The target was a DUF982 domain-containing protein from the Rhizobium/Agrobacterium group.

Target sequence: MKQQAESVSVVWPQPVLVRIGYGSSEVVEGPERAIEMLQHRWPSRRGLHYDRAKNACILAAARNSSPHVAREEFIAAALEADVLAH

Starting nanobody, numbered sequentially along the chain: EVQLLESGGGLVQPGGSLRLSCAASGRTSGIFQMGWFRQAPGKGREFVATIVVKFGITYYGDSVKGRFTISRDNSKNTAYLQMNSLRAEDTAVYYCAASERFSPDLSSLIGDLYWGQGTQVTVSS

Predicted structure:
Amino acid sequence: MKQQAESVSVVWPQPVLVRIGYGSSEVVEGPERAIEMLQHRWPSRRGLHYDRAKNACILAAARNSSPHVAREEFIAAALEADVLAH
Amino acid sequence: EVQLLESGGGLVQPGGSLRLSCAASGRTSGIFQMGWFRQAPGKGREFVATIVVKFGITYYGDSVKGRFTISRDNSKNTAYLQMNSLRAEDTAVYYCAASERFSPDLSSLIGDLYWGQGTQVTVSS
């Protein structure tokens, strides 16, 4: 028996929109994209919620926790950094 | 089964630098995280640094932040520890570790880690 989509990335039913720097809002569709944003794109305003979001998103991407928890933590980090859009 | 082989240890003067390497072989596709611990004579193993393989996210022990940098060569299943501004207190056997699970400092996973044989780092005049 073959599985054709076993490594499909985790996605959130409702994505999170962020705006970092100049330009349009960016769609963050799940924990893997969130990790990329937190690691490489995030502004210097980083506190407790930034750390929590990184850990929660890594756990969700590893399928060791609920994607919903990671989404909530990512939203909190975006609010902390003043990058949440909408 | 995963095998880890460290290299790059040696004798260095205070303030000097060394770069350690850890090559992973065997069933490496399950490795989620690689890292380094160290053990000074008469002490337990202390967490030094770790990198989450897929995402490149790093965590450091407080005693080495700002002086050590962990990195990874994606093409070679190899992790590196660049150690700068070395001090006598950094003298220890450095052990590479790998995990199939995530933890920010690996210490909570210590019984489930794969371990290398260790490489000696000595910081002395």

All structures, gains and losses described here were computed, not measured.

Step 1, I57V, merited a look because it improved predicted binding over the starting design. In the binder's CDR2, Ile57 had rested against target Ile35, Gln39, Lys54 and Ile58, all in helices. Valine, one carbon smaller, kept only Gln39 and Ile58, so the contacts did not explain the gain. This variant became the template, the running best on which further substitutions were made.

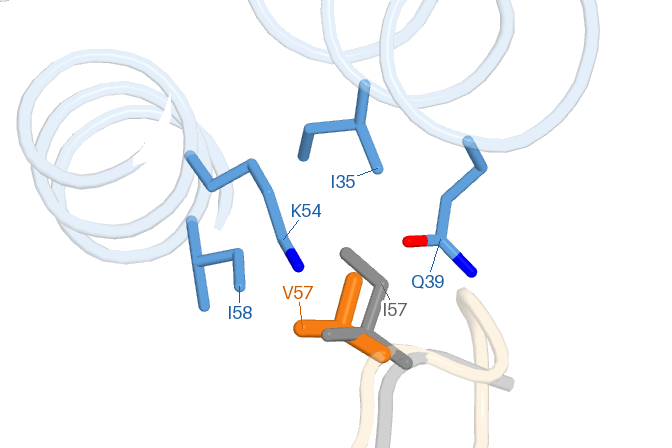
I57V, with the old side chain in gray, the new one in orange and target Ile35, Gln39, Lys54 and Ile58 in blue. Here and below, any dashes link polar atoms that lie close in one sampled model; the description keeps to bonds found in a majority of the models.

When the binder carried F32E + F55Y + T58N in step 2, its predicted affinity fell sharply. In the template, Phe32 of CDR1 lay against target Ile58 and Ala62, Phe55 against target Glu32, Ile35 and Ala61, and Thr58 grazed target Lys54. The variant could not be placed reliably. A carboxylate at binder position 32 would plausibly suit that nonpolar patch poorly, though its effect was not isolated. The template was kept.

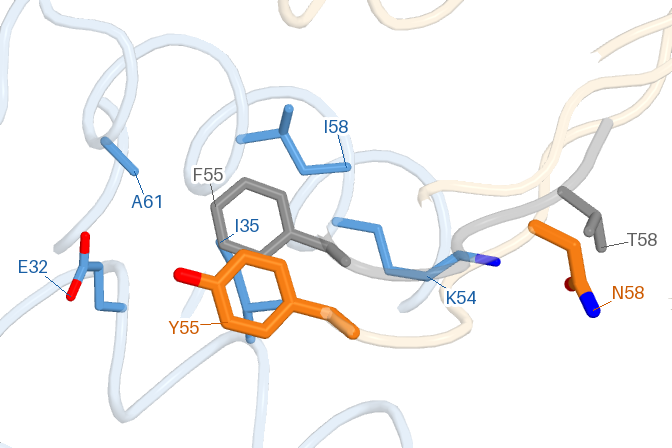
F55Y and T58N beside target Glu32, Ile35, Lys54, Ile58 and Ala61.

Step 3, V52L: a worse binder by prediction. Leucine leaned on target Ile58 as Val52 of CDR2 had, but target Asn55 lost both its hydrogen bond with binder Tyr59 and its contact with binder Phe102. The longer side chain may have nudged its neighbours out of position. Val52 stayed.

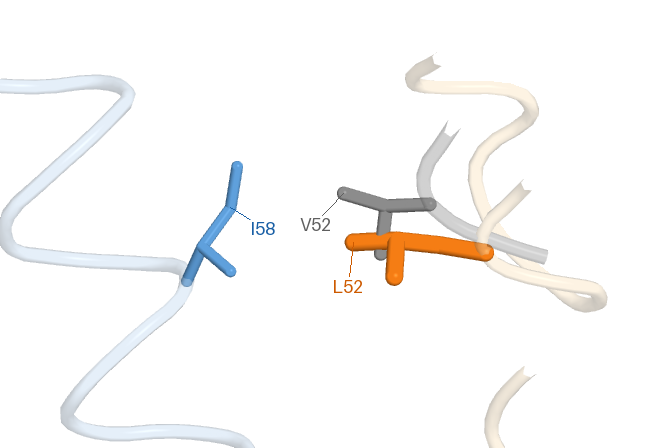
V52L beside target Ile58.

In modelled binding, the V52I + S108E variant of step 4 was impaired. Ile52 only brushed target Ile58, where valine had sat against it, and position 108 in CDR3 made no lasting target contact as serine or glutamate. Together with step 3, this suggested little room for extra bulk at position 52, although the added charge could have contributed. Neither substitution was kept.

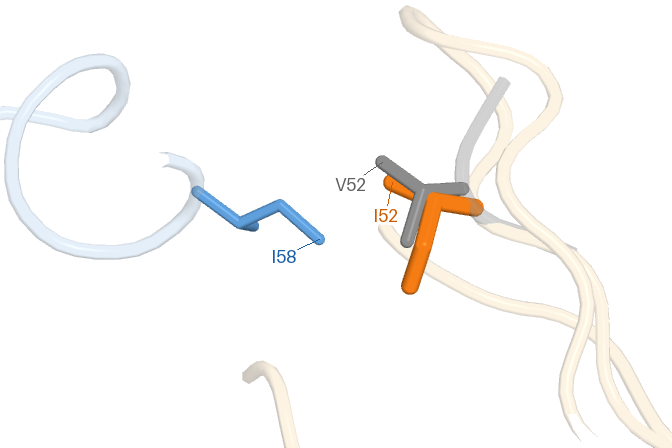
V52I beside target Ile58.

In step 5, the computed effect of K54R + G56S + F102N on binding was strongly negative. In the template, binder Lys54 formed a salt bridge with target Glu32, and the Gly56 backbone hydrogen-bonded to target Gln39. Phe102 of CDR3 covered target Asn55, Ile58 and Leu59. No dependable complex emerged for the variant. Arginine preserved the charge, but serine may have restricted the loop, and asparagine offered little to replace a broad nonpolar ring. The template stood.

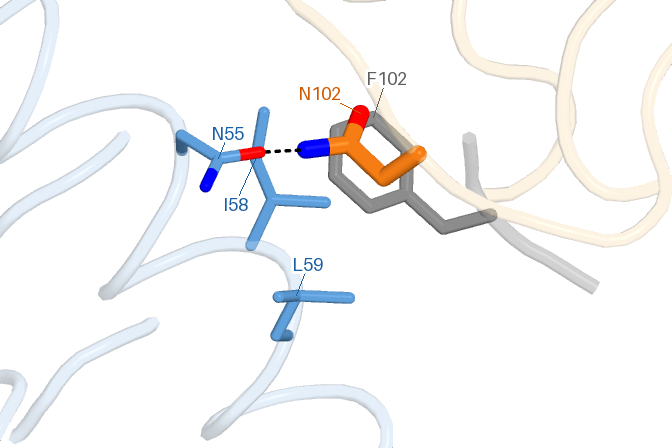
F102N beside target Asn55, Ile58 and Leu59.

With Y59H + F102P in step 6, binding was expected to drop far below the template's, and the binder's position became uncertain. Histidine may have been too short to reproduce the hydrogen bond from Tyr59 to target Asn55. Proline both removed the ring over target Ile58 and Leu59 and constrained the CDR3 backbone. Either could have been responsible, and both were discarded.

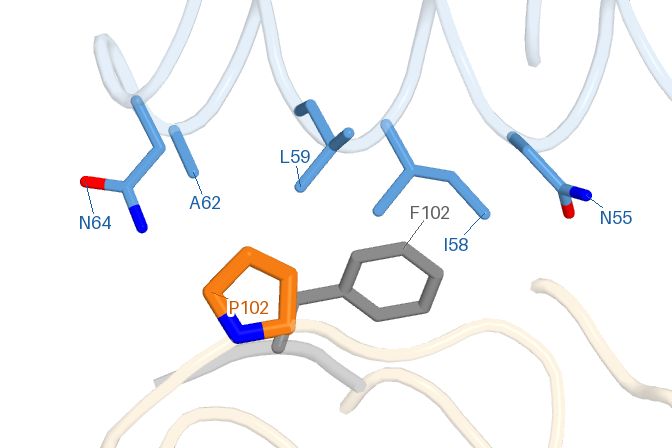
F102P beside target Asn55, Ile58, Leu59, Ala62 and Asn64.

Step 7, F55Y + T58Q, merited a look because it improved predicted binding. Tyr55 preserved the phenylalanine's contacts with target Glu32, Ile35 and Ala61 and added a hydrogen bond to that glutamate, a natural partner for a phenolic hydroxyl. Gln58, like threonine before it, only skimmed target Lys54. The new bond was a plausible source of the gain, but the two CDR2 substitutions were not separated. Both entered the template.

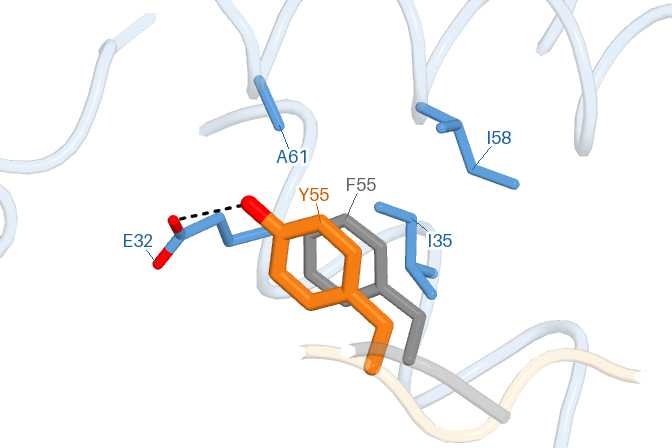
F55Y beside target Glu32, Ile35, Ile58 and Ala61.

When the binder carried G56H + V57I + R101D in step 8, its predicted affinity rose. In CDR3, Arg101 had held no steady contact, whereas Asp101 formed a salt bridge with target Arg63. Val57 had by then been resting only on target Ile58, and the restored isoleucine also reached target Gln39 and Lys54. His56 merely grazed Gln39, giving up glycine's backbone hydrogen bond.

Nearby, binder Tyr55 gained a backbone hydrogen bond to target Gln39 while losing its bond and packing with target Glu32, and binder Pro104 settled against target Asn55. The new charge pairing was an attractive explanation, but no single substitution could be credited. All three were carried into the template.

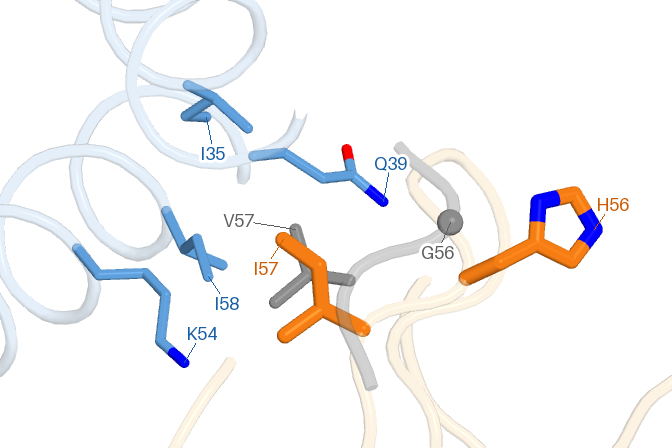
V57I and G56H beside target Ile35, Gln39, Lys54 and Ile58.

Step 9, I57L + Y59F: a far worse binder by prediction, with no trustworthy bound arrangement. Leucine shifted the branch point of the side chain that had fitted against target Gln39, Lys54 and Ile58, and phenylalanine lacked tyrosine's hydroxyl for bonding to target Asn55. Such conservative changes suggested that exact shape, the hydrogen bond or both mattered here. The template was unchanged.

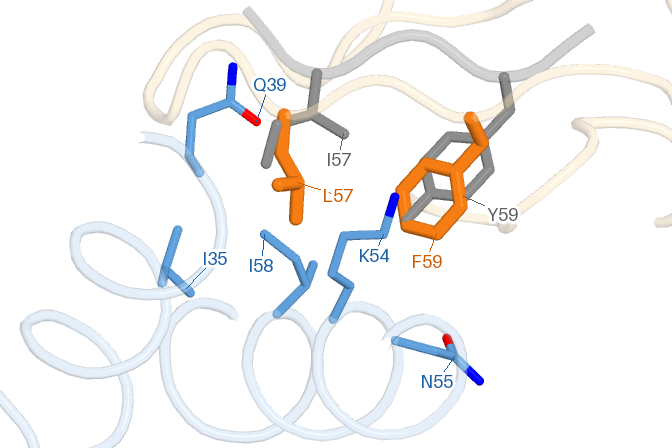
I57L and Y59F beside target Ile35, Gln39, Lys54, Asn55 and Ile58.

In modelled binding, the F32T + Y55H + D101L variant of step 10 was severely impaired. Threonine removed the ring lying on target Ile58, Ala61 and Ala62. Histidine offered a smaller, more polar ring for target Ile35 and Ala61, and leucine had no charge to pair with target Arg63. Without a reliable structure the loss could not be apportioned, and the variant was dropped.

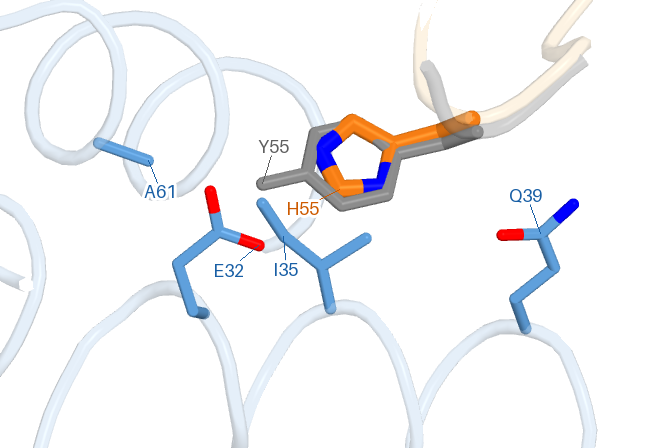
Y55H beside target Glu32, Ile35, Gln39 and Ala61.

In step 11, the computed effect of Y59F + D101E + P104G on binding was strongly negative, and the new contacts could not be established. Binder Tyr59 and Pro104 had both engaged target Asn55, by hydrogen bonding and packing respectively. Glycine may also have loosened CDR3, while glutamate kept the charge suited to target Arg63 but changed its reach. None was retained.

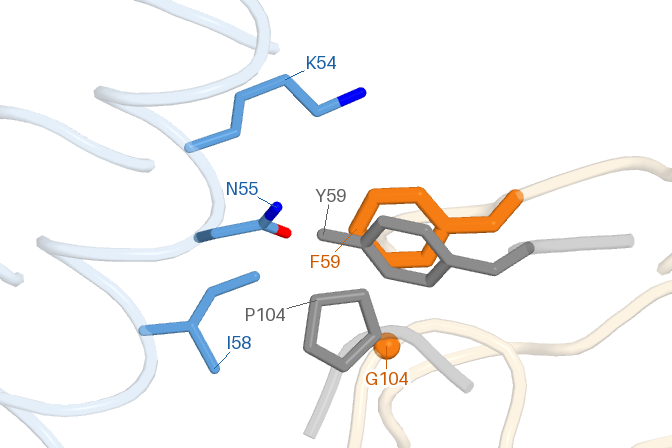
Y59F and P104G beside target Lys54, Asn55 and Ile58.

With H56M + Y59Q in step 12, binding was expected to fall far below the template's. Met56 stayed at the fringe of target Gln39, much like histidine. Gln59 made only glancing contact with target Asn55, where tyrosine had formed a hydrogen bond. This pointed tentatively to position 59, where a flexible amide may not match the reach of a hydroxyl on a rigid ring. The template remained.

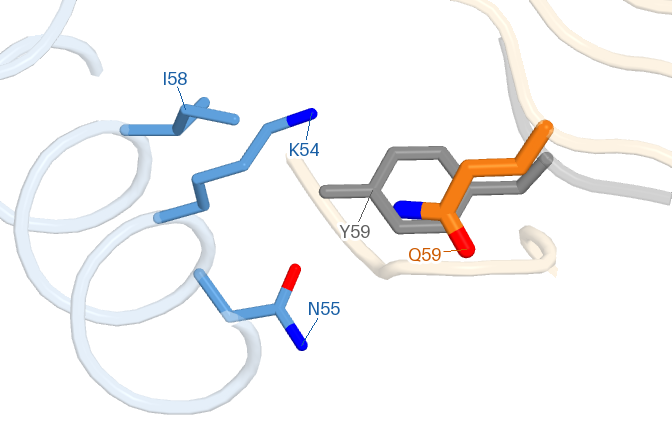
Y59Q beside target Lys54, Asn55 and Ile58.

Step 13, I57V + F102P, merited a look because it greatly impaired predicted binding, leaving no credible complex. Valine trimmed the side chain facing target Gln39, Lys54 and Ile58, but that had helped in step 1, albeit on an earlier background. Losing the Phe102 ring from target Asn55, Ile58 and Leu59 therefore seemed the likelier cause. The pair was set aside.

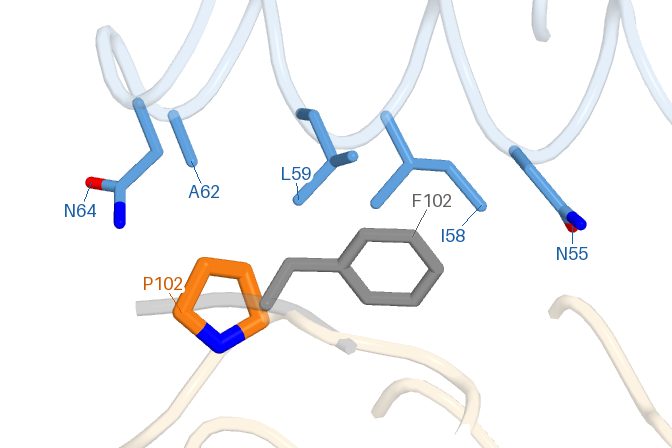
F102P among target Asn55, Ile58, Leu59, Ala62 and Asn64.

When the binder carried F102Q alone in step 14, its predicted affinity fell steeply, and it could no longer be positioned with confidence. Here the loss could be assigned to position 102. A polar, flexible glutamine was presumably a poor replacement for a flat hydrophobic ring spanning target Asn55, Ile58 and Leu59. Phe102 stayed in the template.

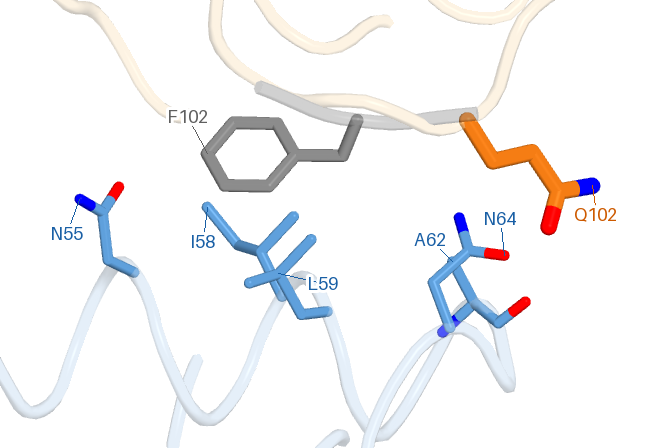
F102Q beside target Asn55, Ile58, Leu59, Ala62 and Asn64.

Step 15, F32I + I57L + F102W: a much worse binder by prediction, with its placement unresolved. All three original side chains converged on target Ile58, and each replacement stayed hydrophobic while changing size or branching. Nonpolar character alone was apparently insufficient, and tryptophan may have been too large for the space Phe102 occupied. The template was kept.

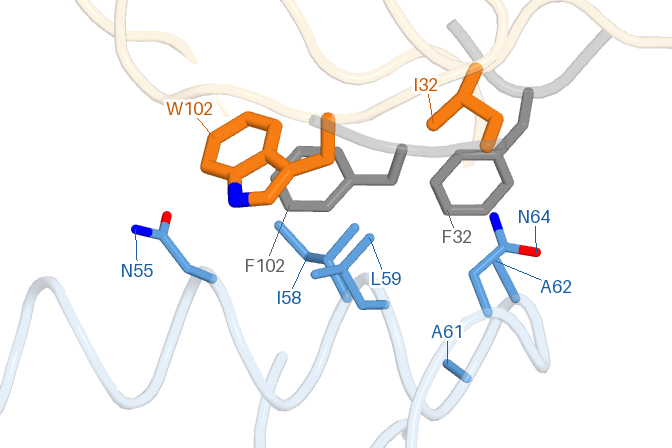
F102W and F32I beside target Asn55, Ile58, Leu59, Ala61, Ala62 and Asn64.

In modelled binding, the V53I + Y55F + D101R variant of step 16 was heavily impaired. Binder position 53 had no persistent target contact before or after. Phe55 retained the packing on target Ile35 and Ala61 and the backbone bond to Gln39, and also reached target Glu32. Arg101 lost the salt bridge to target Arg63 and just brushed target Asn64, while binder Val52 came away from target Ile58. The charge reversal was a likely contributor, consistent with step 8 but again not isolated. Nothing was carried forward.

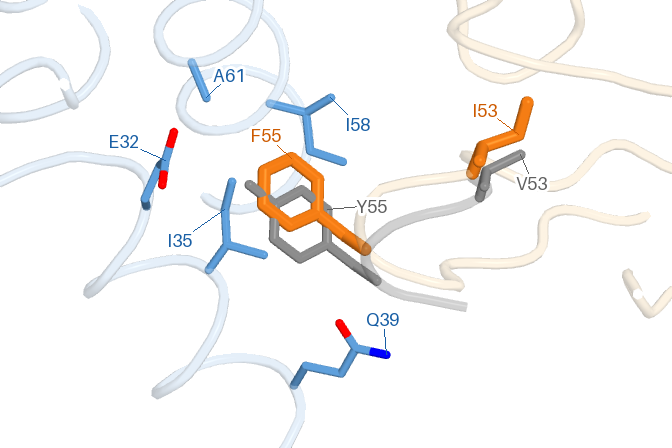
Y55F and V53I beside target Glu32, Ile35, Gln39, Ile58 and Ala61.

In step 17, the computed effect of V52Y + F102Y on binding was strongly negative, and no convincing bound structure resulted. Both original residues had pressed on target Ile58. Tyrosine probably crowded position 52, where variants with smaller enlargements had already fared worse, and at 102 it may have brought a hydroxyl onto a largely nonpolar surface. The template stood.

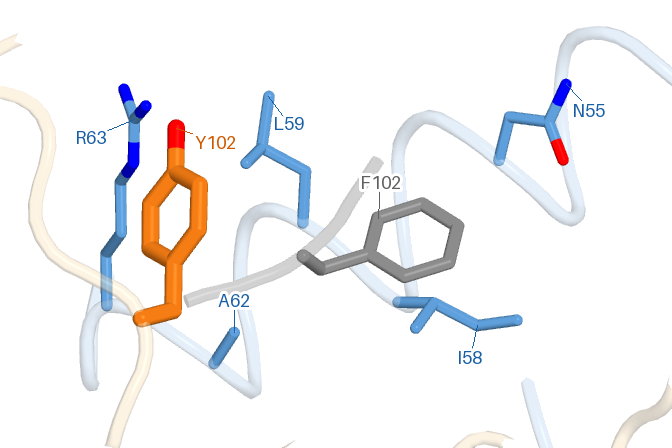
F102Y, overlaid on the template's pose, beside target Asn55, Ile58, Leu59, Ala62 and Arg63.

With F32W + Y55Q + D101Y in step 18, binding was expected to decrease greatly relative to the template. Tryptophan enlarged the ring facing target Ile58, Ala61 and Ala62, glutamine removed the ring on target Ile35 and Ala61, and tyrosine removed the charge paired with target Arg63. The modelled complex was too uncertain to distinguish these possible causes, and the variant was not adopted.

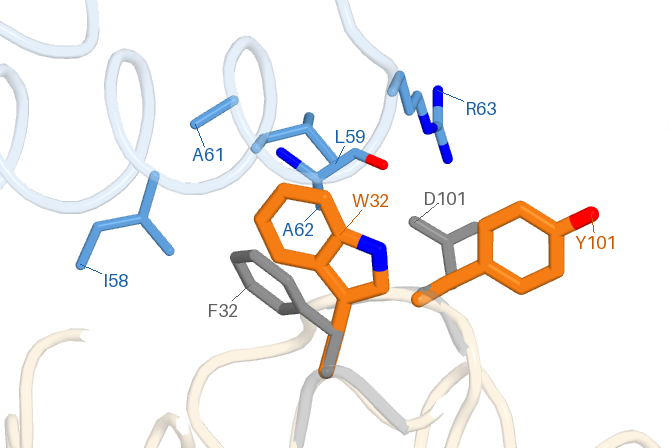
F32W and D101Y, overlaid on the template's pose, beside target Ile58, Leu59, Ala61, Ala62 and Arg63.

The best design overall was the template from step 8, which differed from the start by F55Y + G56H + T58Q + R101D, position 57 having returned to isoleucine. It was predicted to bind far better than the starting nanobody, with a confidently modelled interface.

Final sequence: EVQLLESGGGLVQPGGSLRLSCAASGRTSGIFQMGWFRQAPGKGREFVATIVVKYHIQYYGDSVKGRFTISRDNSKNTAYLQMNSLRAEDTAVYYCAASEDFSPDLSSLIGDLYWGQGTQVTVSS

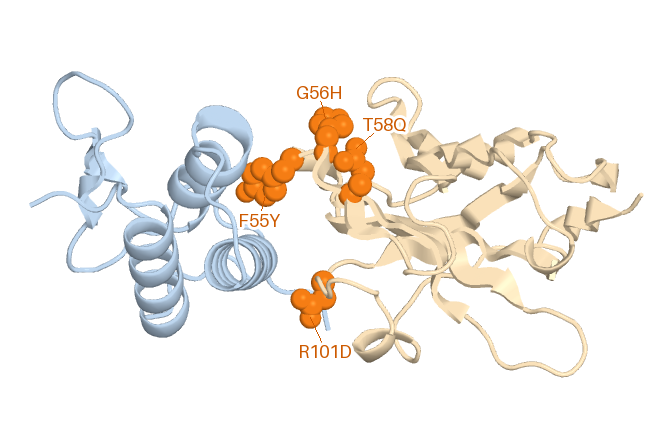
The final complex, with the target in pale blue, the binder in pale orange and side chains that differ from the start as orange spheres.

The predictions favored a closely fitted hydrophobic cluster around target Ile58: phenylalanine at binder positions 32 and 102, a small valine at 52, and isoleucine or valine at 57. Single substitutions supported Phe102 and Val52 most directly. Beside this cluster, they favored an aromatic ring at binder position 55, tyrosine in the best design, over target Ile35 and Ala61, with a CDR2 backbone hydrogen bond to target Gln39. At the polar edges, the favored design paired binder Lys54 with target Glu32, binder Asp101 with target Arg63, and binder Tyr59 and Pro104 with target Asn55.

The predictions argued against a polar replacement for Phe102 and extra bulk at binder position 52. On the weaker evidence of combined substitutions, they also disfavored replacing Phe32 or Tyr59, placing leucine at 57, putting proline or a larger ring at 102, and giving up the aspartate at 101.